A β-sheet makes a demanding binding site. Its exposed backbone needs hydrogen-bond partners at just the right spacing, while its side chains mix greasy and polar groups on a shallow surface. That is the problem posed by this site on the sensory rhodopsin transducer from Pseudomonadota, and the binder facing it is a 72-residue miniprotein. Every structure and outcome here is a computed prediction, and none comes from an assay.

Target sequence: MSEALGKKVWAFPDAFLPAKGHPYKTTNHGDQFSHESLCIINYDKNSAEIVLDFLYEDQDPIENYIFTMKGKRSIHLRLDDIEINNQKLPREKPYSIVLKSNINVVAQLSRLDTTSEHNAFMTAMGWGSDV

Starting binder: SNELEVLYEVGNALFARYRGRYYLTFLKPSGRAIQHEVKGRDPERQREIYRKARERGFITQANLDEALRKAQ

A model of the two together, with the target as the first chain:
Amino acid sequence: MSEALGKKVWAFPDAFLPAKGHPYKTTNHGDQFSHESLCIINYDKNSAEIVLDFLYEDQDPIENYIFTMKGKRSIHLRLDDIEINNQKLPREKPYSIVLKSNINVVAQLSRLDTTSEHNAFMTAMGWGSDV
Amino acid sequence: SNELEVLYEVGNALFARYRGRYYLTFLKPSGRAIQHEVKGRDPERQREIYRKARERGFITQANLDEALRKAQ
Repeated sequence: MSEALGKKVWAFPDAFLPAKGHPYKTTNHGDQFSHESLCIINYDKNSAEIVLDFLYEDQDPIENYIFTMKGKRSIHLRLDDIEINNQKLPREKPYSIVLKSNINVVAQLSRLDTTSEHNAFMTAMGWGSDV
Repeated sequence: SNELEVLYEVGNALFARYRGRYYLTFLKPSGRAIQHEVKGRDPERQREIYRKARERGFITQANLDEALRKAQ
């Protein structure tokens, strides 16, 4: 059987950007604050064309966040650091992410929460679907 | 299906059409990104966005010059 790595559609039901929090130094990269990273690999030789939709409990979705990634590459999209029409995603609001791609990819979500005395880390693989 | 059509790319900038709407996205290696919807193709709006992206360090001068030529 021939198997392609990954899926074309991914869901992350439980996403959350905490309040910015206090600084936390883990490496030589300076202070870290609360954030989420959407981590994606494209193991195909061809570029992936990706669309993200962000779904909320109490407001309309923020839709059509679009980018490409080259073949045989990894990216770590900082969800606290994207801007859509001059606006960042709201903090302190639960949301979900739907990722759509023209080719198979693999996706993971990670969160750092620095709002309390003890930092919290979370990581979750997405739910992959062939549609 | 994914209805996205890439119209052009310059460096880390992407101009694409998706479901009849146009988007200009810059994605830095750091994972920082910005996106603007461009109503229609609007070449002057594209150029305005590119110049501001240059001021903010999202695109190099060489890529800006190429992007300004591609904005149609």

In the starting model, the binder's fourth strand pairs with the target's backbone around D81, E83 and N85, while its other strands cover the target's N64 to T68. Each mutant is made from, and compared with, the best design so far, called the parent sequence.

## R32K

For R32K, the model expects binding to hold. Either side chain on the binder's fourth strand rests against the target's D81. Lysine also sits near the target's like-charged K88, and the binder's A33 loses its backbone hydrogen bond to D81, with little apparent cost. The parent sequence stays.

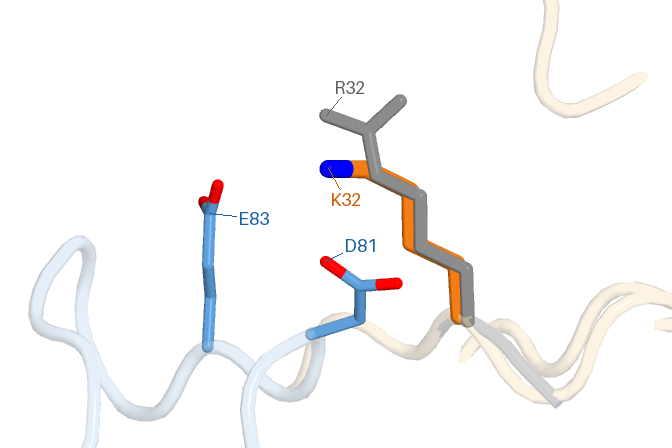
R32K beside the target's D81 and E83, with the old side chain gray, the new one orange and target residues blue. Dashes in these pictures mark polar contacts in a single prediction; the text goes by what most predictions agree on, which may be fewer bonds.

## L27Q

Between the parent sequence and the L27Q mutant, the better predicted binder is the mutant. Leucine, on the third strand, touches only the target's F67. Glutamine keeps that contact, reaches the target's L77 and hydrogen-bonds to its Y65. A polar tip on a flexible stem probably suits a patch where a tyrosine lies among hydrophobic residues. L27Q joins the parent sequence.

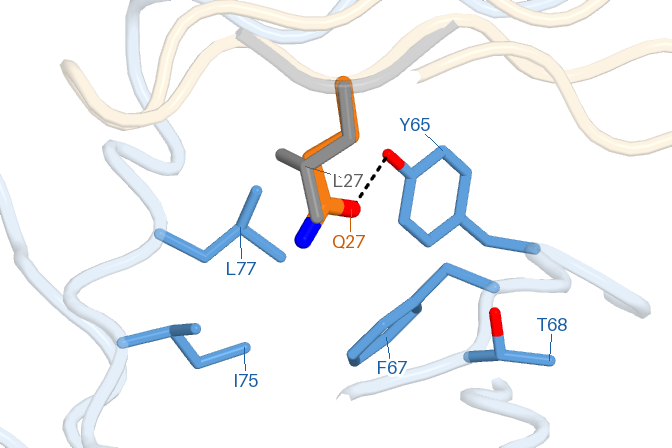
L27Q with the target's Y65, F67, T68, I75 and L77.

## L4R

The binder with L4R is predicted to match the parent sequence. Leucine, in the opening loop, lies against the target's E49 and I66. Arginine still touches I66, forms a salt bridge with E49 and hydrogen-bonds to the target's T68. However, the binder shifts, and its V6, E9 and L14 lose contacts. Gains and losses seem to cancel, and leucine stays.

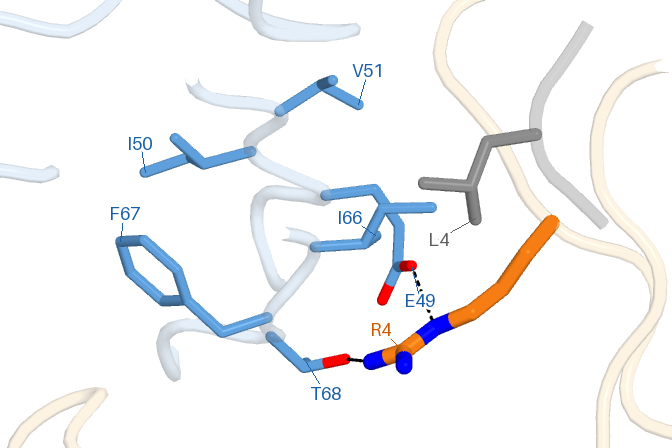
L4R with the target's E49, V51, I66 and T68.

## E9K+Y23M

With E9K+Y23M, the modelled binder appears to hold the target less tightly. Lysine on the first strand gives up glutamate's hydrogen bond to the target's T68. Methionine on the third still touches the target's N64 and I66, but lacks tyrosine's hydrogen bond to N64. Either loss could be responsible, and neither change is kept.

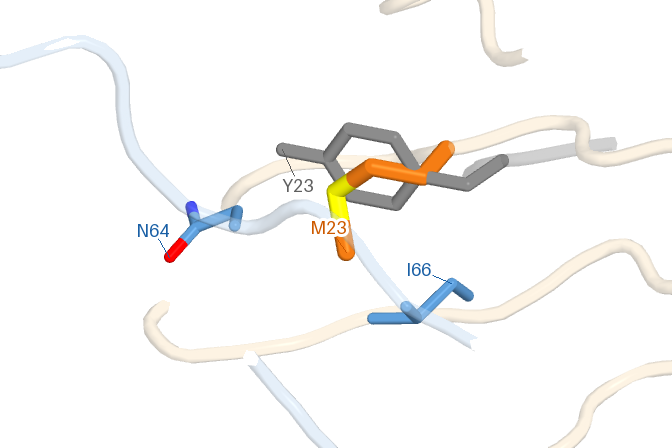
Y23M with the target's N64 and I66.

## L14N

In silico, the L14N mutant's affinity falls below that of the parent sequence. From the second strand, leucine spans the target's I66, F67 and T68, whereas asparagine finds no lasting partner. A shorter, polar side chain is probably a poor fit for this largely hydrophobic spot. Leucine stays.

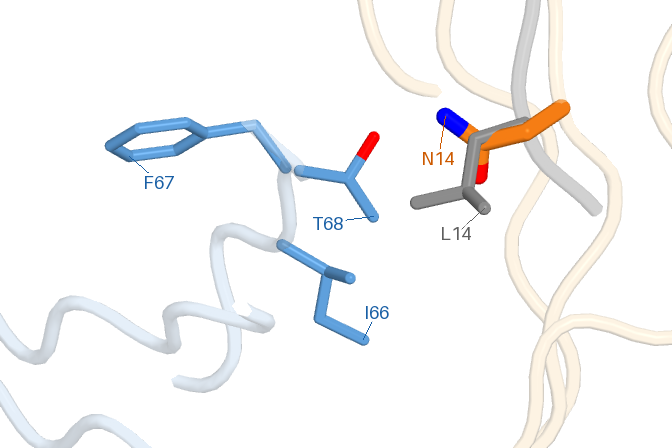
L14N with the target's I66, F67 and T68.

## N63E

For N63E, the model expects no real difference in binding. This position is on the binder's second helix, and neither residue engages the target, so the added charge has no obvious partner. The parent sequence stands.

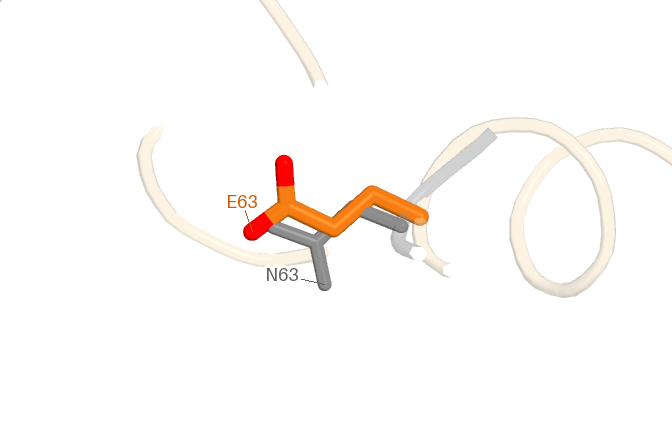
N63E, with no target residue near enough to draw.

## L14F+G31A

Of the parent sequence and the L14F+G31A mutant, the parent is by far the better predicted binder. The mutant cannot be placed reliably, so its contacts are unknown. Phenylalanine may be too bulky for leucine's place against the target's I66 to T68, or alanine may disturb the backbone bond between the binder's G31 and the target's R78. The two effects cannot be separated, and both changes are dropped.

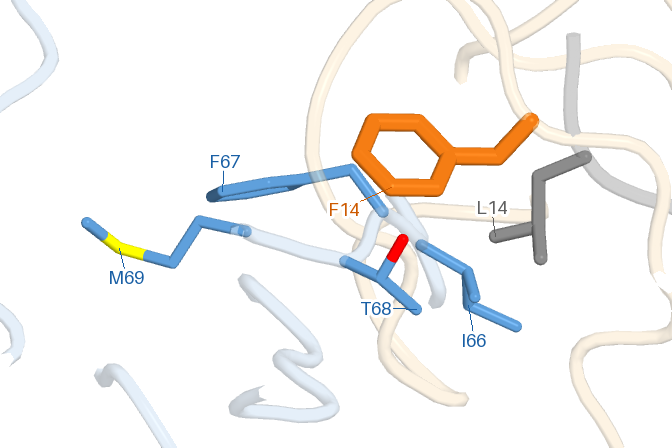
L14F laid onto the earlier design's pose, with the target's I66, F67, T68 and M69.

## T25N+K70L

The binder with T25N+K70L is predicted to outbind the parent sequence. On the third strand, asparagine keeps threonine's contacts with the target's Y65 and I66, including a hydrogen bond to the I66 backbone, and adds a hydrogen bond to Y65. Position 70, on the second helix, stays out of the interface. The new bond is a plausible explanation, but neither change is tested alone. Both enter the parent sequence.

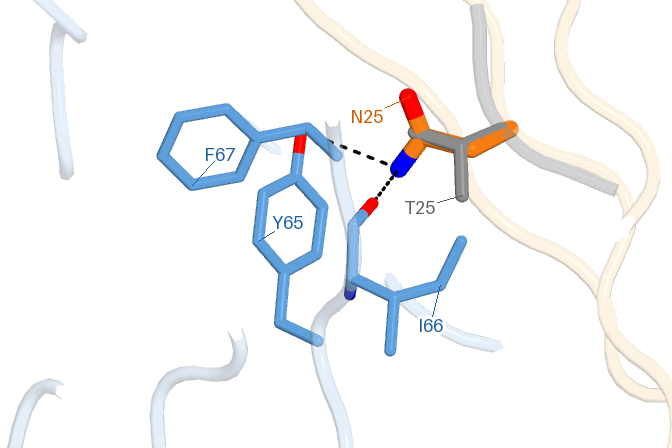
T25N with the target's Y65, I66 and F67.

## K28G

With K28G, the binder appears to grip less tightly in the model. Neither residue engages the target, but the binder's neighboring Q27 loses touch with the target's F67 and L77. Glycine may loosen the third strand that holds Q27 in place. Lysine stays.

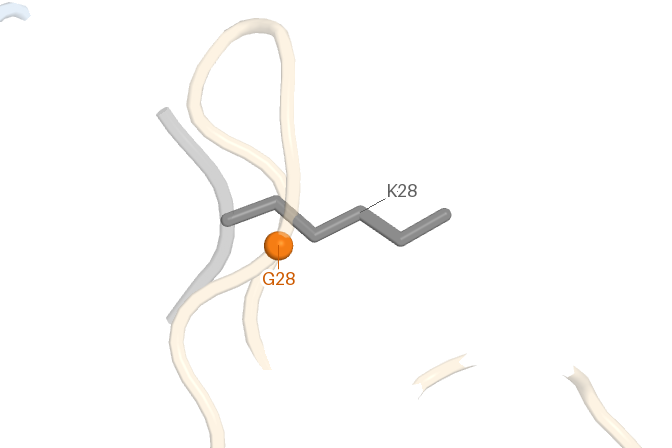
K28G, with no target residue close enough to show.

## L4I

The L4I mutant's computed affinity is on par with the parent sequence. Isoleucine keeps leucine's contacts with the target's E49 and I66 and also reaches its I50 and V51. Touching more residues brings no evident benefit here, and leucine remains.

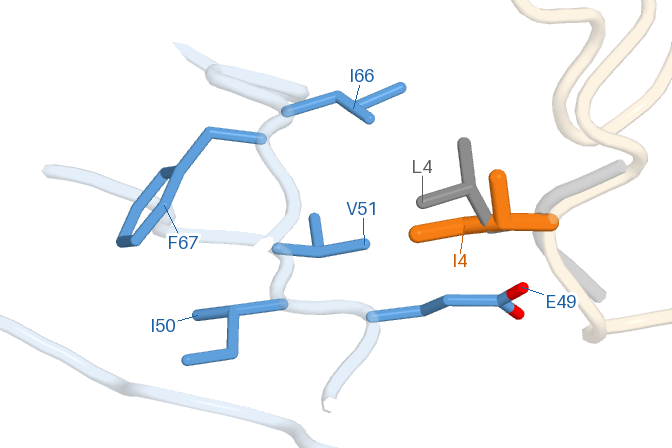
L4I with the target's E49, I50, V51 and I66.

## Q35L

For Q35L, the model expects binding to fall. Leucine preserves the fourth strand's backbone pairing with the target's E83 and N85, and still touches its Y65. It cannot replace the hydrogen bonds from glutamine's side chain to the target's backbone at N64 and I66, which probably help tie the binder to both stretches. Glutamine stays.

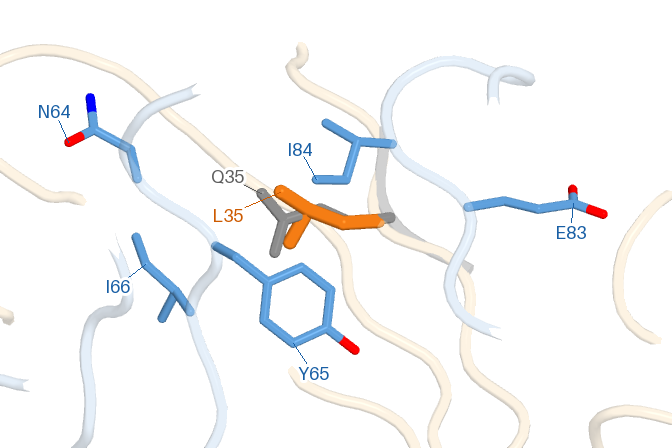
Q35L with the target's N64, Y65, I66 and E83.

## L4M

Between the parent sequence and L4M, neither is the better predicted binder. Methionine meets the target's E49 and I66 just as leucine does, suggesting that the exact shape matters little. The parent sequence is unchanged.

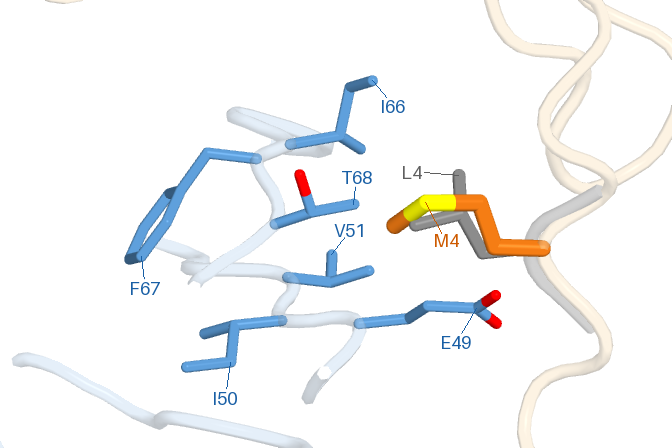
L4M with the target's E49, V51 and I66.

## L4A

The binder with L4A is predicted to underperform the parent sequence. Alanine still touches the target's I66 but no longer its E49, and the binder's Q27 and R32 lose contacts farther away. A methyl group seems too small for a job that leucine, isoleucine, methionine and arginine can all do. Leucine stays.

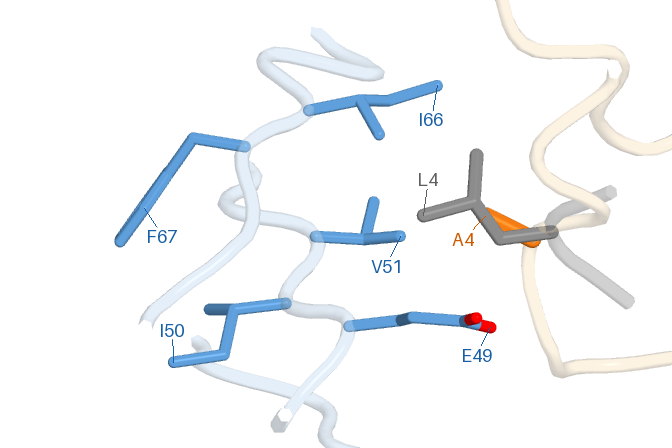
L4A with the target's E49, V51 and I66.

## L4S+A16I

With L4S+A16I, modelled binding appears weaker. Serine hydrogen-bonds to the target's E49 but leaves its I66, while isoleucine on the second strand presses against I66, which alanine only grazes. The binder moves, and its V6, E9 and L14 lose contacts. This fits a need for bulk at position 4, though A16I could contribute too. Neither is kept.

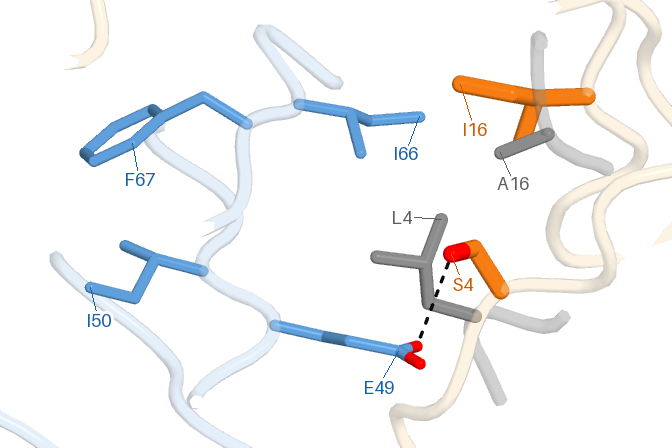
L4S+A16I with the target's E49, I50, I66 and F67.

## V6F

In silico, affinity declines with V6F. Valine, on the first strand, touches the target's E49, and phenylalanine extends to its T68 as well. Meanwhile, the binder's E9 loses its hydrogen bond to T68, and its L14 comes away from the target's I66 and F67. The ring probably crowds out more useful contacts than it adds. Valine stays.

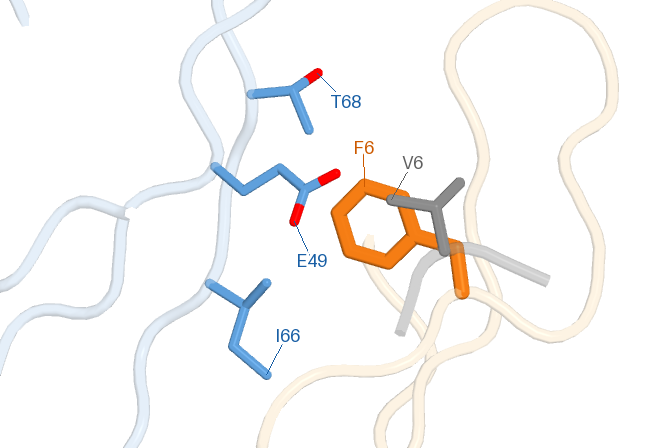
V6F with the target's E49, I66 and T68.

## A33G

For A33G, the model expects binding to rise. Glycine gives up alanine's contact with the target's I82 but keeps the backbone hydrogen bonds to its D81 and E83, and the binder's Y18 regains contact with the target's I66. The contacts alone hardly explain the gain, though losing the methyl group may let the paired strands settle more comfortably. A33G joins the parent sequence.

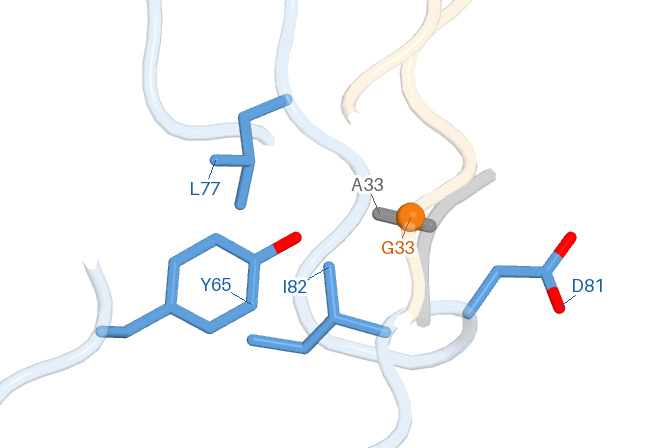
A33G with the target's Y65, L77, D81 and I82.

## G33T

Of the parent sequence and G33T, the parent is much the stronger predicted binder. Threonine touches and hydrogen-bonds to the target's Y65, but the backbone bond to its D81 disappears, and the binder's L14 loses the target's I66 and F67. A branched side chain here probably wedges the surfaces apart. Glycine stays.

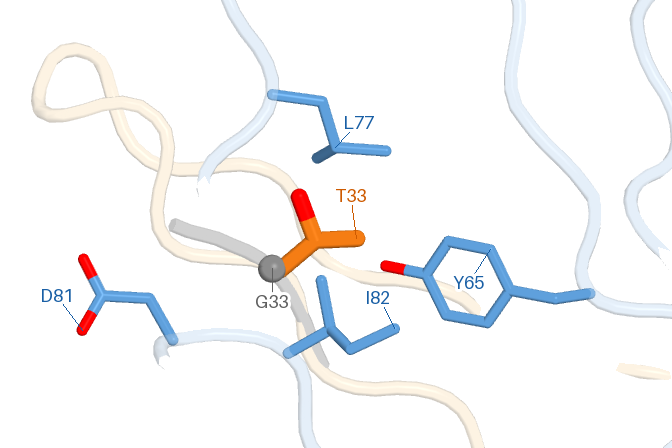
G33T with the target's Y65, L77, D81 and I82.

## G33Y

The binder with G33Y is predicted to fall far short of the parent sequence. Tyrosine reaches the target's L77 and I82, but the backbone bond to its D81 goes again, as does the hydrogen bond from the binder's N25 to the target's Y65. With glycine ahead of alanine, threonine and tyrosine, lack of room is the simplest reading. Glycine remains.

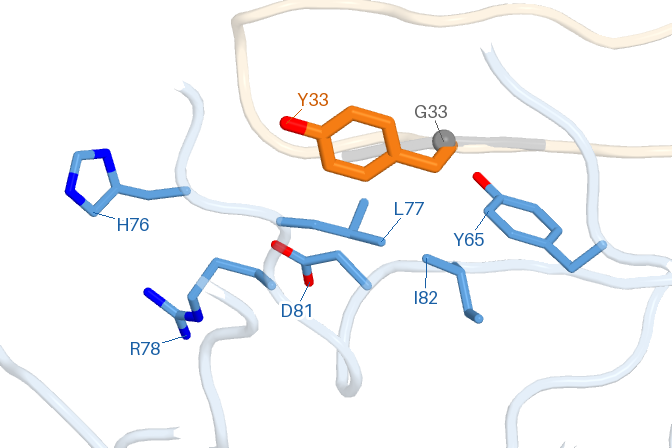
G33Y with the target's Y65, L77, R78, D81 and I82.

## E9K

With E9K alone, the modelled binder appears to hold on just as tightly. Glutamate touches and hydrogen-bonds to the target's T68, while lysine merely brushes it, so that bond seems dispensable. This points to Y23M as the likelier cause of the earlier double mutant's decline, although the parent sequence has since changed. Glutamate stays.

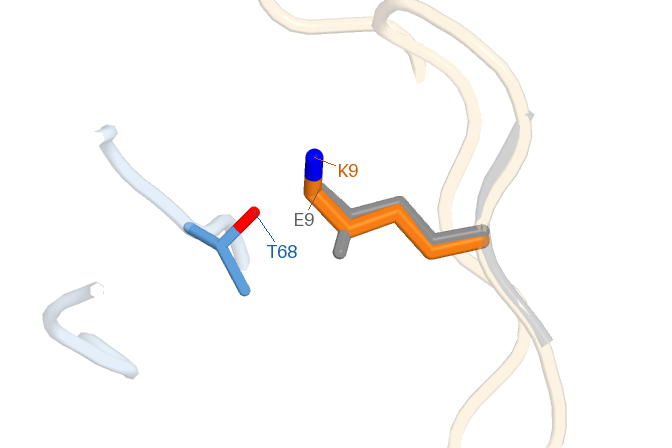
E9K with the target's T68.

## What the target wants

The best design carries T25N+L27Q+A33G+K70L. It is predicted to bind far better than the starting binder, with a confidently modelled interface.

Final binder: SNELEVLYEVGNALFARYRGRYYLNFQKPSGRGIQHEVKGRDPERQREIYRKARERGFITQANLDEALRLAQ

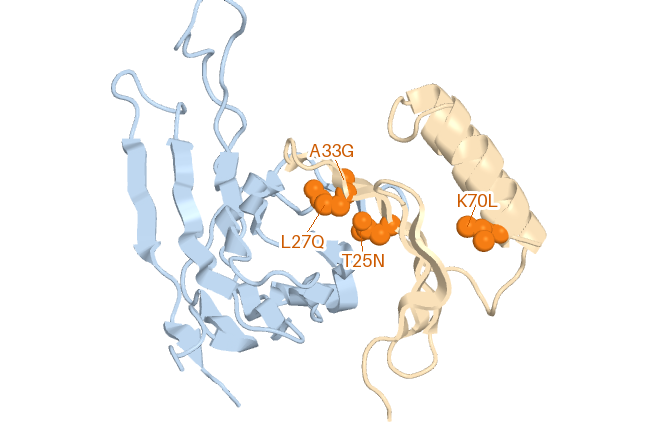
The final complex, with the target pale blue, the binder pale orange and side chains that differ from the start as orange spheres.

The predictions favor a binder whose fourth strand pairs closely with the target's backbone from R78 to N85, with glycine at position 33. They also favor amides in the middle of the interface: Q27 and probably N25 to hydrogen-bond with the target's Y65, and Q35 to reach its backbone at N64 and I66.

Over the target's I66 and F67, the preferred cover is the binder's L14, supported by a medium or long side chain at position 4, a compact one at 6 and probably tyrosine at 23. Charge changes at binder positions 9 and 63 make little predicted difference.

The models argue against bulk at binder position 33, a large ring at 6, a tiny residue at 4, asparagine at 14, leucine at 35 and glycine at 28. An added contact appears worthwhile only when the rest of the binder can stay seated.